Designing a nanobody against a RelE/ParE family toxin

A surface that mixes hydrophobic and charged groups poses a chemical problem: covering the hydrophobic parts releases water favorably, but stripping water from nearby charges carries a cost. The site studied here was of this kind, with alanine, leucine and phenylalanine lying among arginine, lysine and acidic residues. It belonged to a type II toxin-antitoxin system RelE/ParE family toxin from Sphingomonas.

Target sequence: MHTVIETNAYLRAAKLAGVDDDERSAIVDLIAENPEAGDIMPGCGGARKLRVAREGGGKSGGYRVVTYFAGEAFPVFLLTVFPKNVKTNLTKDEQNTFAGACKRLTDGLGGR

Starting nanobody (VHH): EVQLVESGGGLVQAGGSLRLSCVASGIPIILDGMAWYRQPPGNERDWVATIIFVVTYYADSVKGRFTVSRDNAKNTLYLQMNSLEPEDTATYYCWDEDHQIWGQGTLVTVSS

In silico complex, binder last:
């Protein structure tokens, strides 16, 4: 199993999206077992987007979880989460936002 | 040291528009949840809008009229306020959720 870090931004986004405690735990377990889960987001610095079904079995939608895994020597970061269809396309500036965030996380792991 | 400085407030007639800015210094805000709050005269500080990465959230009272955004290159948070009403009169504050820092506030007065 791999170390998973729920960033402060992720925790706030989860609360706003209505992700409950059981769903949070399930997401952490899934990523800990498979740190490369989801699809690479083009232009986003290596961030991945994982589709997660909403608990309760309904067809009301699911979540998109954005993660960053810099490599085996590093934890997997959960960057943010949002409900299905809240954000379907990213502008170049938005892609650069994720790329910049990933770079800061990698640099932070290197020390300062 | 991290500081948030708001600007763009002023007097505007009902139906008008204003754009508020919040310039952050001392640390990039790219990883942070950022928010706008407002305090009407003689009242408590109320939440207005939040942006986390590329997803935005709004209080029901401003939804459809206000737009929060940010420019990571300028390290600046914005609030575009359209269709202003006298009830929008308040001091508007920028809030960095991660660093738990308030700006000094900028006054918006909407006349009928």
């Amino acid at each position: 199993m791999h170390t998973v870090i729920e960033t402060n931004a992720y925790l706030r986004a989860a609360k706003l999206a209505g992700v409950d405690d059981d769903e949070r735990s399930a997401i952490v377990d899934l990523i800990a077992e498979n740190p490369e889960a989801g699809d690479i987001m083009p232009g986003c610095g290596g961030a991945r987007k994982l589709r997660v079904a909403r608990e309760g079995g309904g067809k009301s939608g699911g979540y998109r979880v954005v993660t960053y895994f810099a490599g085996e020597a590093f934890p997997v970061f959960l960057l943010t989460v949002f409900p299905k269809n809240v954000k379907t396309n990213l502008t170049k500036d938005e892609q650069n936002t994720f790329a910049g965030a990933c770079k800061r996380l990698t640099d932070g792991l290197g020390g300062r | 040291e991290v500081q948030l400085v708001e600007s763009g407030g002023g007097l505007v007639q009902a139906g008008g528009s204003l754009r508020l800015s919040c310039v952050a210094s001392g640390i990039p805000i790219i990883l942070d949840g950022m928010a706008w709050y407002r305090q009407p005269p003689g009242n408590e500080r109320d939440w207005v809008a939040t942006i986390i990465f590329v997803v935005t959230y709004y209080a029901d009272s401003v939804k459809g009229r206000f737009t929060v955004s940010r420019d990571n290159a300028k390290n600046t948070l914005y609030l575009q306020m359209n269709s202003l009403e006298p009830e929008d009169t308040a001091t508007y504050y920028c809030w960095d959720e991660d660093h738990q820092i308030w700006g000094q506030g900028t006054l918006v007065t909407v006349s009928s």

All structures and all shifts in binding were predicted by computation, and none was checked by measurement. Residues are numbered sequentially along each chain, not by an antibody scheme. Every change was made in the binder, and each mutant was compared with the baseline, the best design up to that point.

1. Val54Glu in CDR2 and Glu97Trp in CDR3 together gave a large predicted loss. Val54 had rested against the target's Lys87, Glu94 and Phe98, while Glu97 had formed a salt bridge with target Arg12. The mutant could not be placed reliably on the toxin. A carboxylate beside target Glu94 and Phe98 may have been both repelled and poorly hydrated, but the effects of the two changes could not be separated.

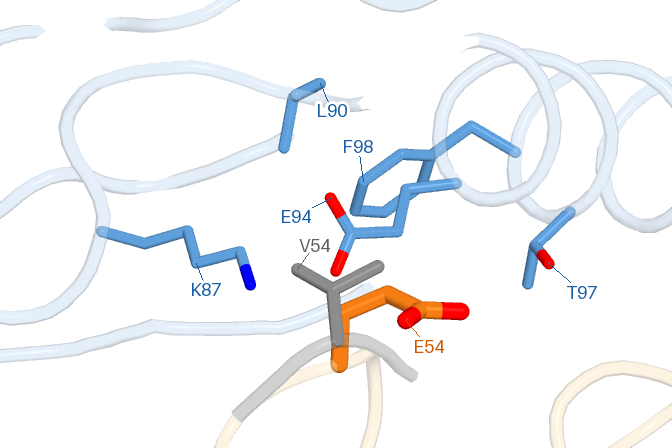
Val54Glu overlaid on the baseline pose, with the old side chain gray, the new one orange, and target residues including Lys87, Glu94 and Phe98 blue. These views use one predicted model apiece and draw its polar contacts as dashes; the text goes by what most predictions agree on, which may be fewer bonds.

2. Val55Arg in CDR2 was predicted to weaken binding. The valine had touched target Phe82 and Val86, and no dependable binding geometry emerged with arginine. A long, charged side chain was probably a poor match for these hydrophobic neighbors.

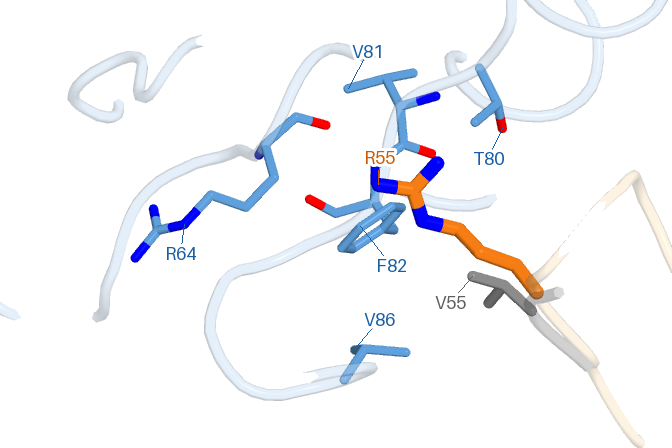
Val55Arg overlaid on the baseline pose, near target Arg64, Phe82 and Val86.

3. Phe53Ile in CDR2 left predicted affinity about the same and was not kept. The ring had reached target Ala9, Leu79, Thr80, Phe98 and Ala101, whereas isoleucine retained only Ala9 and Phe98. Binder Val54 picked up target Thr97, and binder Val55 lost target Val86. The contacts did not explain why the smaller footprint was tolerated.

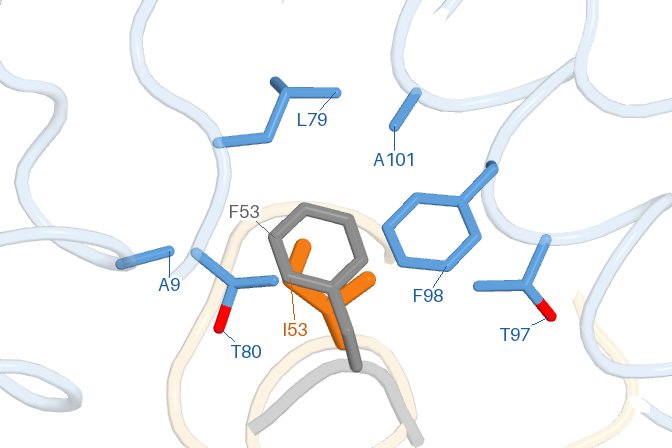
Phe53Ile among target Ala9, Leu79, Thr80, Phe98 and Ala101.

4. Glu97Tyr in CDR3 produced a large predicted gain and became the baseline. Glutamate had both lain against target Arg12 and paired with its charge; tyrosine kept the contact without the salt bridge. An aromatic ring can offer arginine a broad face for stacking, and it costs less to dehydrate than a carboxylate. These advantages may have outweighed the lost charge pair.

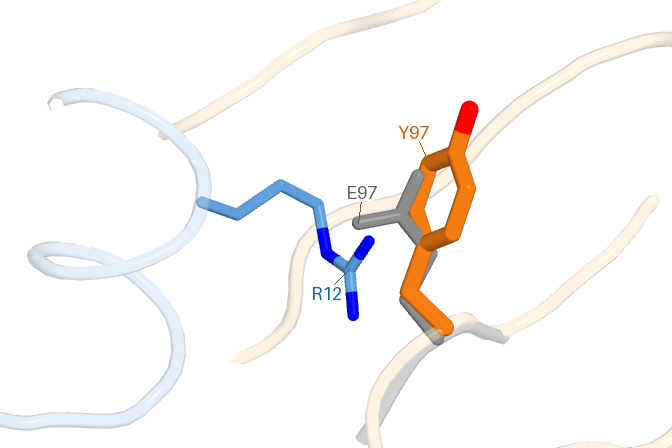
Glu97Tyr beside target Arg12.

5. Leu31Pro in CDR1, combined with Asp98Asn in CDR3, was predicted to improve binding, and both changes were carried forward. In the baseline, Leu31 had contacted target Ala101 and Leu105; proline met target Thr97 instead. Binder Asp98 had only grazed target Asn8 and Ala9, and asparagine found no lasting partner. Elsewhere, binder Trp47 and Thr50 settled against target Leu16, while binder Pro28 and Ile30 lost their contacts with the target's C-terminal helix. This suggested a shift in how the nanobody sat, though neither change could be credited alone.

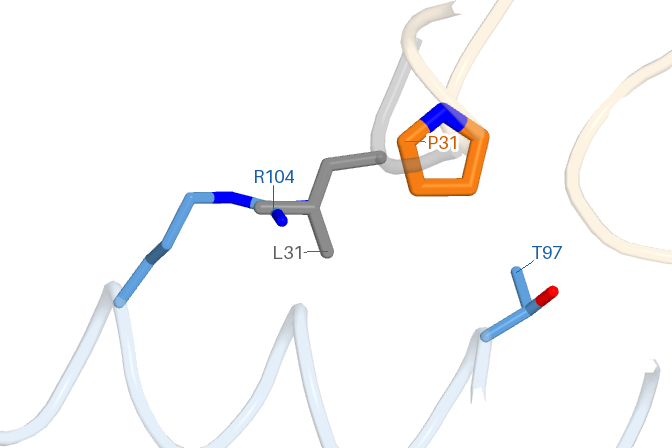
Leu31Pro near target Thr97 and Arg104, with the old binder overlaid on the new pose.

6. With Val55Thr, predicted affinity was lower. Threonine still touched target Phe82 and Val86, and binder framework residue Asn72 even gained a hydrogen bond to target Asp93. Threonine has nearly the shape of valine but exchanges a methyl group for a hydroxyl, so the likely cost was a polar group held against a nonpolar surface.

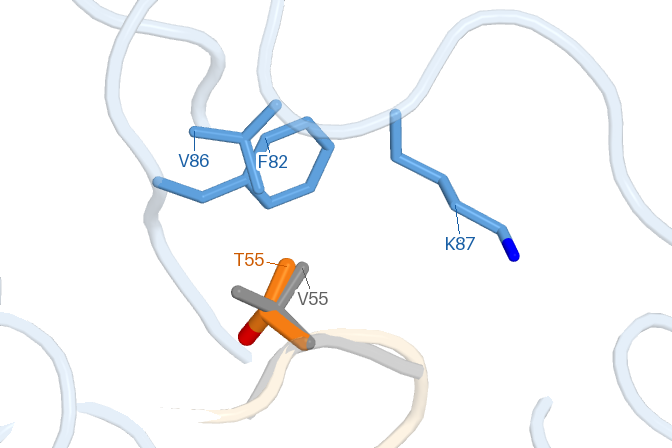
Val55Thr with target Phe82, Val86 and Lys87.

7. Tyr57Ser in CDR2 was expected to reduce affinity sharply. Tyrosine had leaned on Leu16 in the target's N-terminal helix, and the mutant had no well-defined placement. Serine retained a hydroxyl but was presumably too short to cover the leucine or to put that hydroxyl where tyrosine had held it.

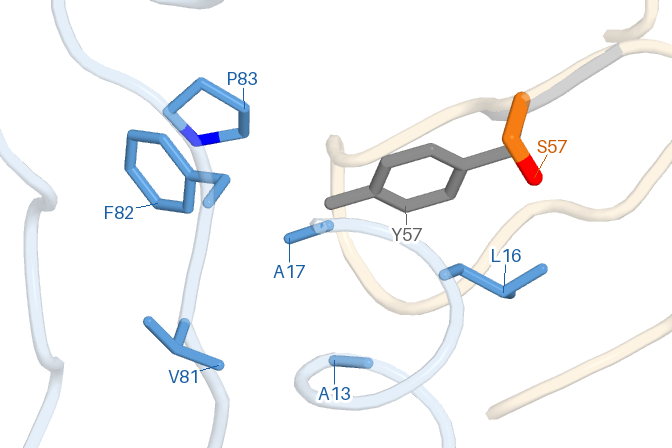
Tyr57Ser overlaid on the baseline pose, near target Ala13, Leu16 and Pro83.

8. Ile52Arg in CDR2 was predicted to impair binding severely. Isoleucine had fitted against target Arg12 and Ala13, while the mutant's position was too uncertain to assign contacts. The new arginine may have been too long for the space, and it would have brought a positive charge close to that of target Arg12.

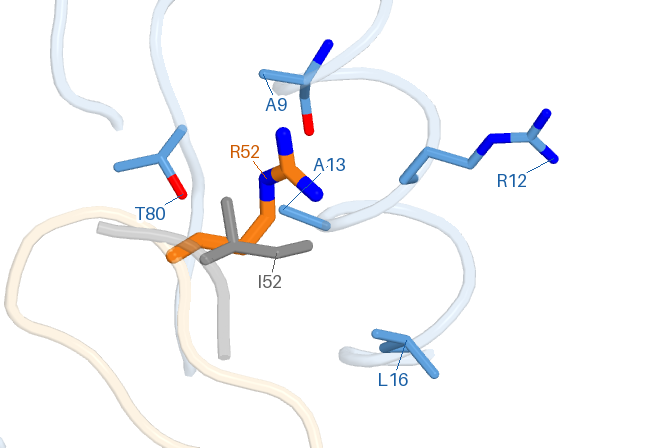
Ile52Arg with target Ala9, Arg12, Ala13 and Leu16.

9. Phe53Asp paired with Tyr97Asp brought a large predicted loss. Binder Phe53 had spanned target Leu79, Thr80, Thr97, Phe98 and Ala101, and binder Tyr97 had lain along target Arg12. No trustworthy complex was obtained. Exchanging both rings for small carboxylates probably sacrificed packing and raised the cost of shedding water, but this mutant alone could not apportion the loss.

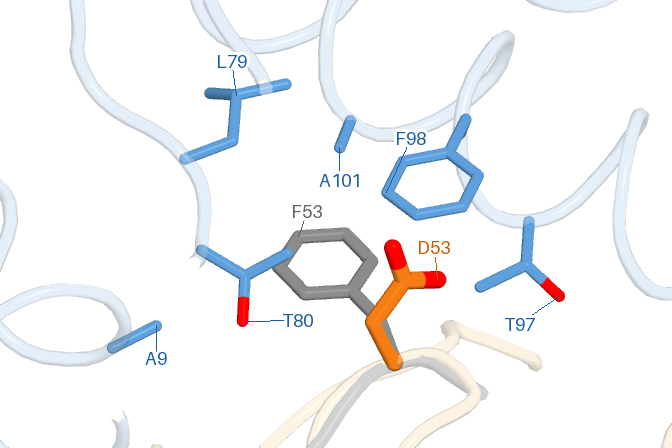
Phe53Asp overlaid on the baseline pose, among target Leu79, Thr80, Phe98 and Ala101.

10. For Tyr57Phe, predicted affinity was much lower. The ring that had contacted target Leu16 was preserved, yet the binding geometry became uncertain. Only the hydroxyl had been removed, which suggested that it mattered. No hydrogen bond from it to the target had been identified, however, so the contacts left this result unexplained.

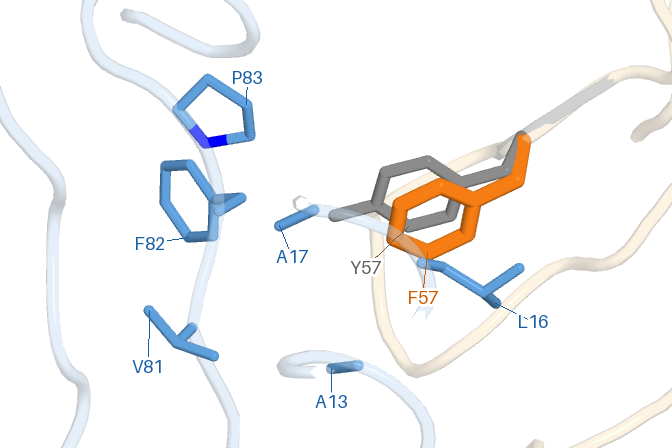
Tyr57Phe overlaid on the baseline pose, near target Leu16, Val81 and Pro83.

11. Val55Ile was expected to reduce affinity. Isoleucine preserved the contacts with target Phe82 and Val86 and also reached target Lys87. Since the side chain remained hydrophobic and branched, its extra carbon may have exceeded the room available. An added contact did not guarantee a better fit.

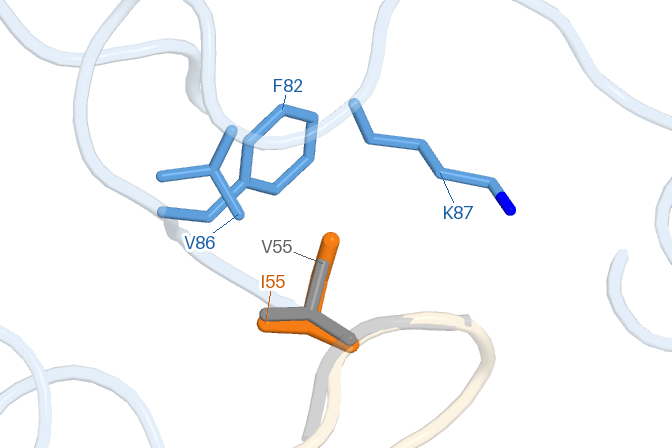
Val55Ile beside target Phe82, Val86 and Lys87.

12. Tyr57Arg was predicted to weaken binding greatly. The model offered no reliable arrangement to replace the one in which tyrosine met target Leu16. Arginine has a flat end group, but its charge and flexibility probably made it a poor substitute for a phenol ring on this nonpolar patch.

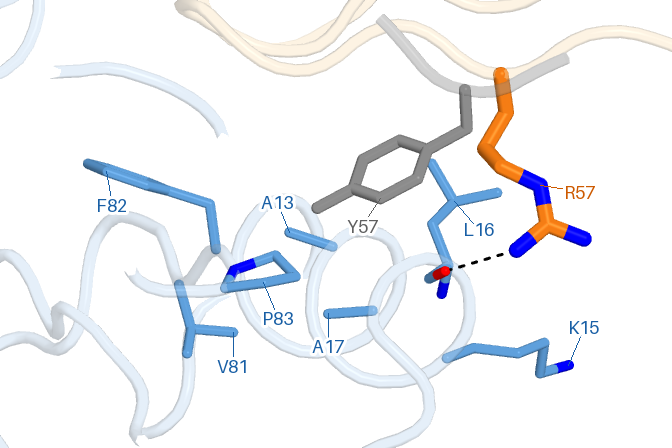
Tyr57Arg with target Lys15, Leu16, Ala17 and Pro83.

13. Asn98Glu in CDR3 left predicted affinity essentially unchanged, so the baseline kept asparagine. Neither side chain held a persistent contact with the target, although binder Asn72 gained hydrogen bonds and packing with target Asp93. Binder position 98 appeared peripheral enough to accept a negative charge.

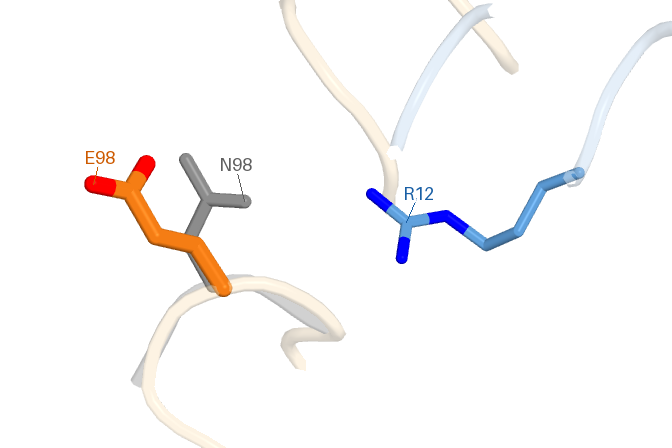
Asn98Glu shown with target Arg12.

14. Tyr57Leu led to a large predicted loss. With the tyrosine that had covered target Leu16 replaced, the nanobody could not be positioned with confidence. Hydrophobicity alone was apparently insufficient. Taken with serine, phenylalanine and arginine, this result suggested that the position depended on the ring and its hydroxyl together.

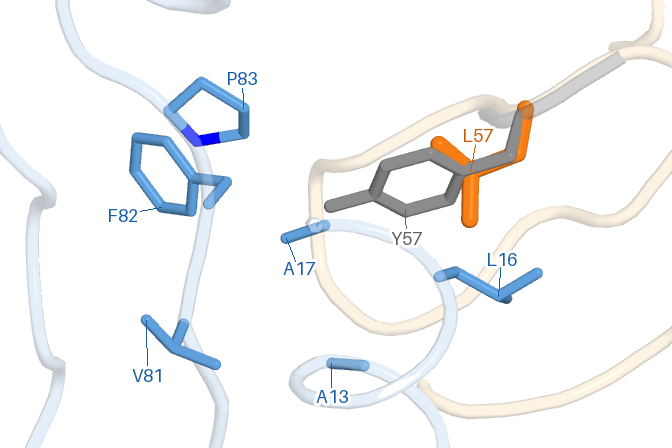
Tyr57Leu overlaid on the baseline pose, near target Ala13, Leu16 and Ala17.

15. Tyr97Asp on its own was predicted to impair binding. Aspartate stayed in contact with target Arg12 and restored a salt bridge, yet it fared worse than tyrosine, as glutamate had. This supported the idea that an aromatic surface suited this arginine better than an opposite charge did. The predicted loss was milder than in mutant 9, implying that Phe53Asp had added a penalty there.

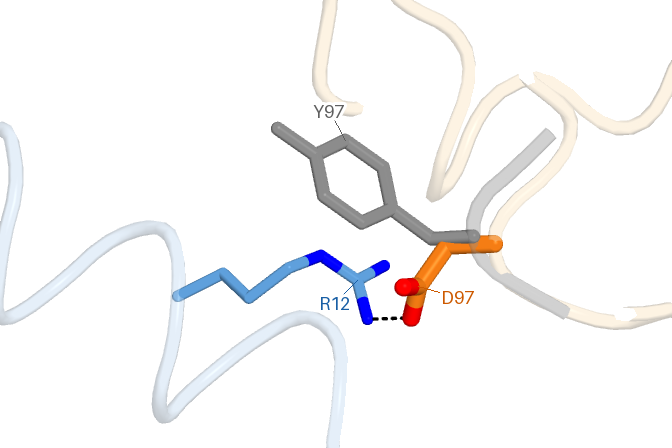
Tyr97Asp beside target Arg12.

16. With Val55Trp, predicted affinity was far lower. The indole kept target Phe82 and Val86 and extended to target Met41, Val66, Thr80 and Phe98. Meanwhile, binder Val54 lost its contacts with target Lys87 and Phe98. The bulky ring seemed to have made room for itself at its neighbor's expense, consistent with the size limit suggested by isoleucine.

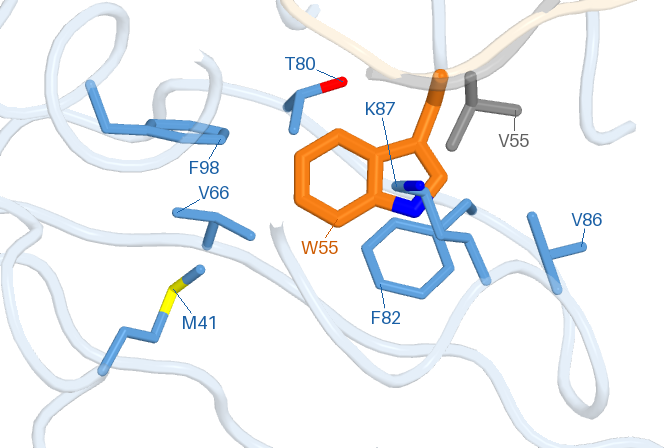
Val55Trp among target Met41, Val66, Phe82, Val86 and Phe98.

17. Ile52Val together with Val55Trp was expected to reduce affinity greatly. Binder Ile52 had contacted target Arg12 and Ala13, and binder Val55 had contacted target Phe82 and Val86; the mutant yielded no convincing complex. Shortening residue 52 did not compensate for the tryptophan, and its effect alone remained unknown.

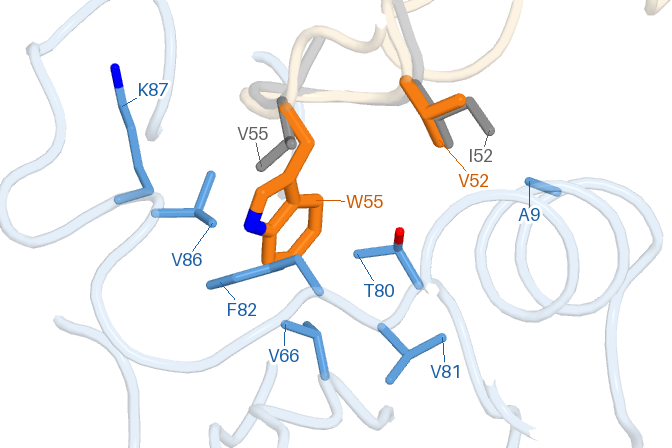
Val55Trp and Ile52Val overlaid on the baseline pose, near target Ala9, Thr80, Phe82 and Val86.

18. Phe53Leu gave a predicted loss. Leucine retained target Leu79, Thr80, Thr97 and Phe98 but no longer reached Ala101. Binder Ile52 gained a contact with target Ala9, and binder Arg70 a hydrogen bond to target Thr97. Reduced reach could not be the whole explanation, because isoleucine had also lost target Ala101 without a clear penalty. Side-chain shape or the different baseline may have accounted for the contrast.

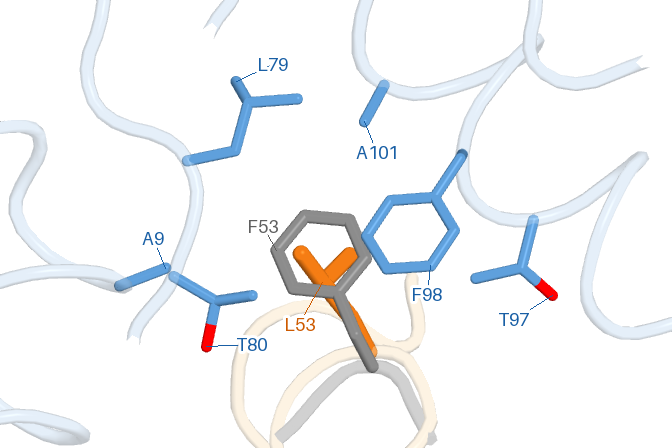
Phe53Leu among target Leu79, Thr80, Thr97, Phe98 and Ala101.

19. Asp32Tyr in CDR1 was predicted to strengthen binding and was kept. Aspartate had sat against target Ala9, whereas tyrosine lay on target Ala101. Binder Ile52 now contacted target Ala9, and binder Tyr97 gained packing and a backbone hydrogen bond with target Asn8. Removing a charge from beside a nonpolar residue and supplying a ring may have let the surrounding loops fit more closely.

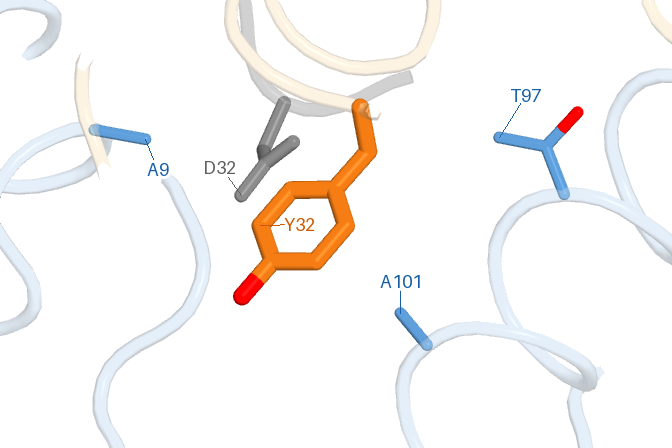
Asp32Tyr with target Ala9, Thr97 and Ala101.

Mutant 19 was the best design overall. It carried Leu31Pro, Asp32Tyr, Glu97Tyr and Asp98Asn, its interface was modelled with confidence, and its predicted affinity was far higher than that of the starting nanobody.

Final sequence: EVQLVESGGGLVQAGGSLRLSCVASGIPIIPYGMAWYRQPPGNERDWVATIIFVVTYYADSVKGRFTVSRDNAKNTLYLQMNSLEPEDTATYYCWDYNHQIWGQGTLVTVSS

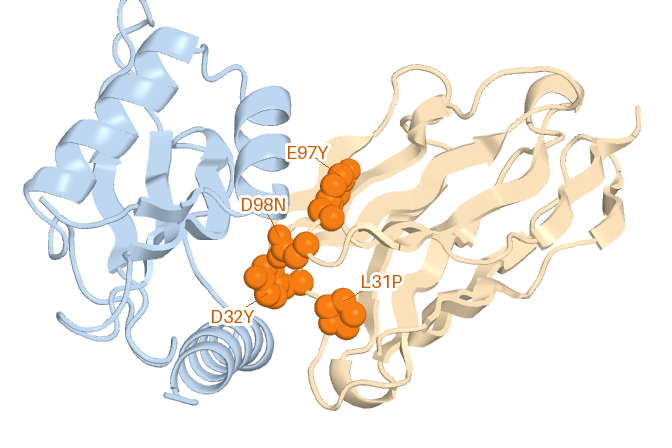
The whole final complex, with the target pale blue, the binder pale orange and the side chains that differ from the start as orange spheres.

Against this target, the predictions favored a largely hydrophobic CDR2 at the center of the interface. Binder Ile52 covered target Ala9, Arg12 and Ala13, binder Phe53 bridged the target's strand and C-terminal helix, and binder Val54 met target Lys87, Leu90, Glu94 and Phe98. No substitute bettered phenylalanine at 53, though isoleucine matched it in the starting design. Position 55 favored small, nonpolar valine against target Phe82 and Val86. Position 57 specifically favored tyrosine, which joined binder Trp47 and Thr50 around target Leu16.

Around that center, the predictions preferred tyrosine to an acidic residue at binder position 97, against target Arg12, and at position 32, against target Ala101. Binder Pro31 and Asn98 were favored as a pair, although position 98 also accepted glutamate. In the final model, binder Asn72, Tyr97, Asn98 and His99 supplied hydrogen bonds. The changes to avoid, by these predictions, were new charges at the CDR2 contacts, extra bulk or polarity at position 55, replacement of Tyr57, and giving up the ring at position 97 for a salt bridge.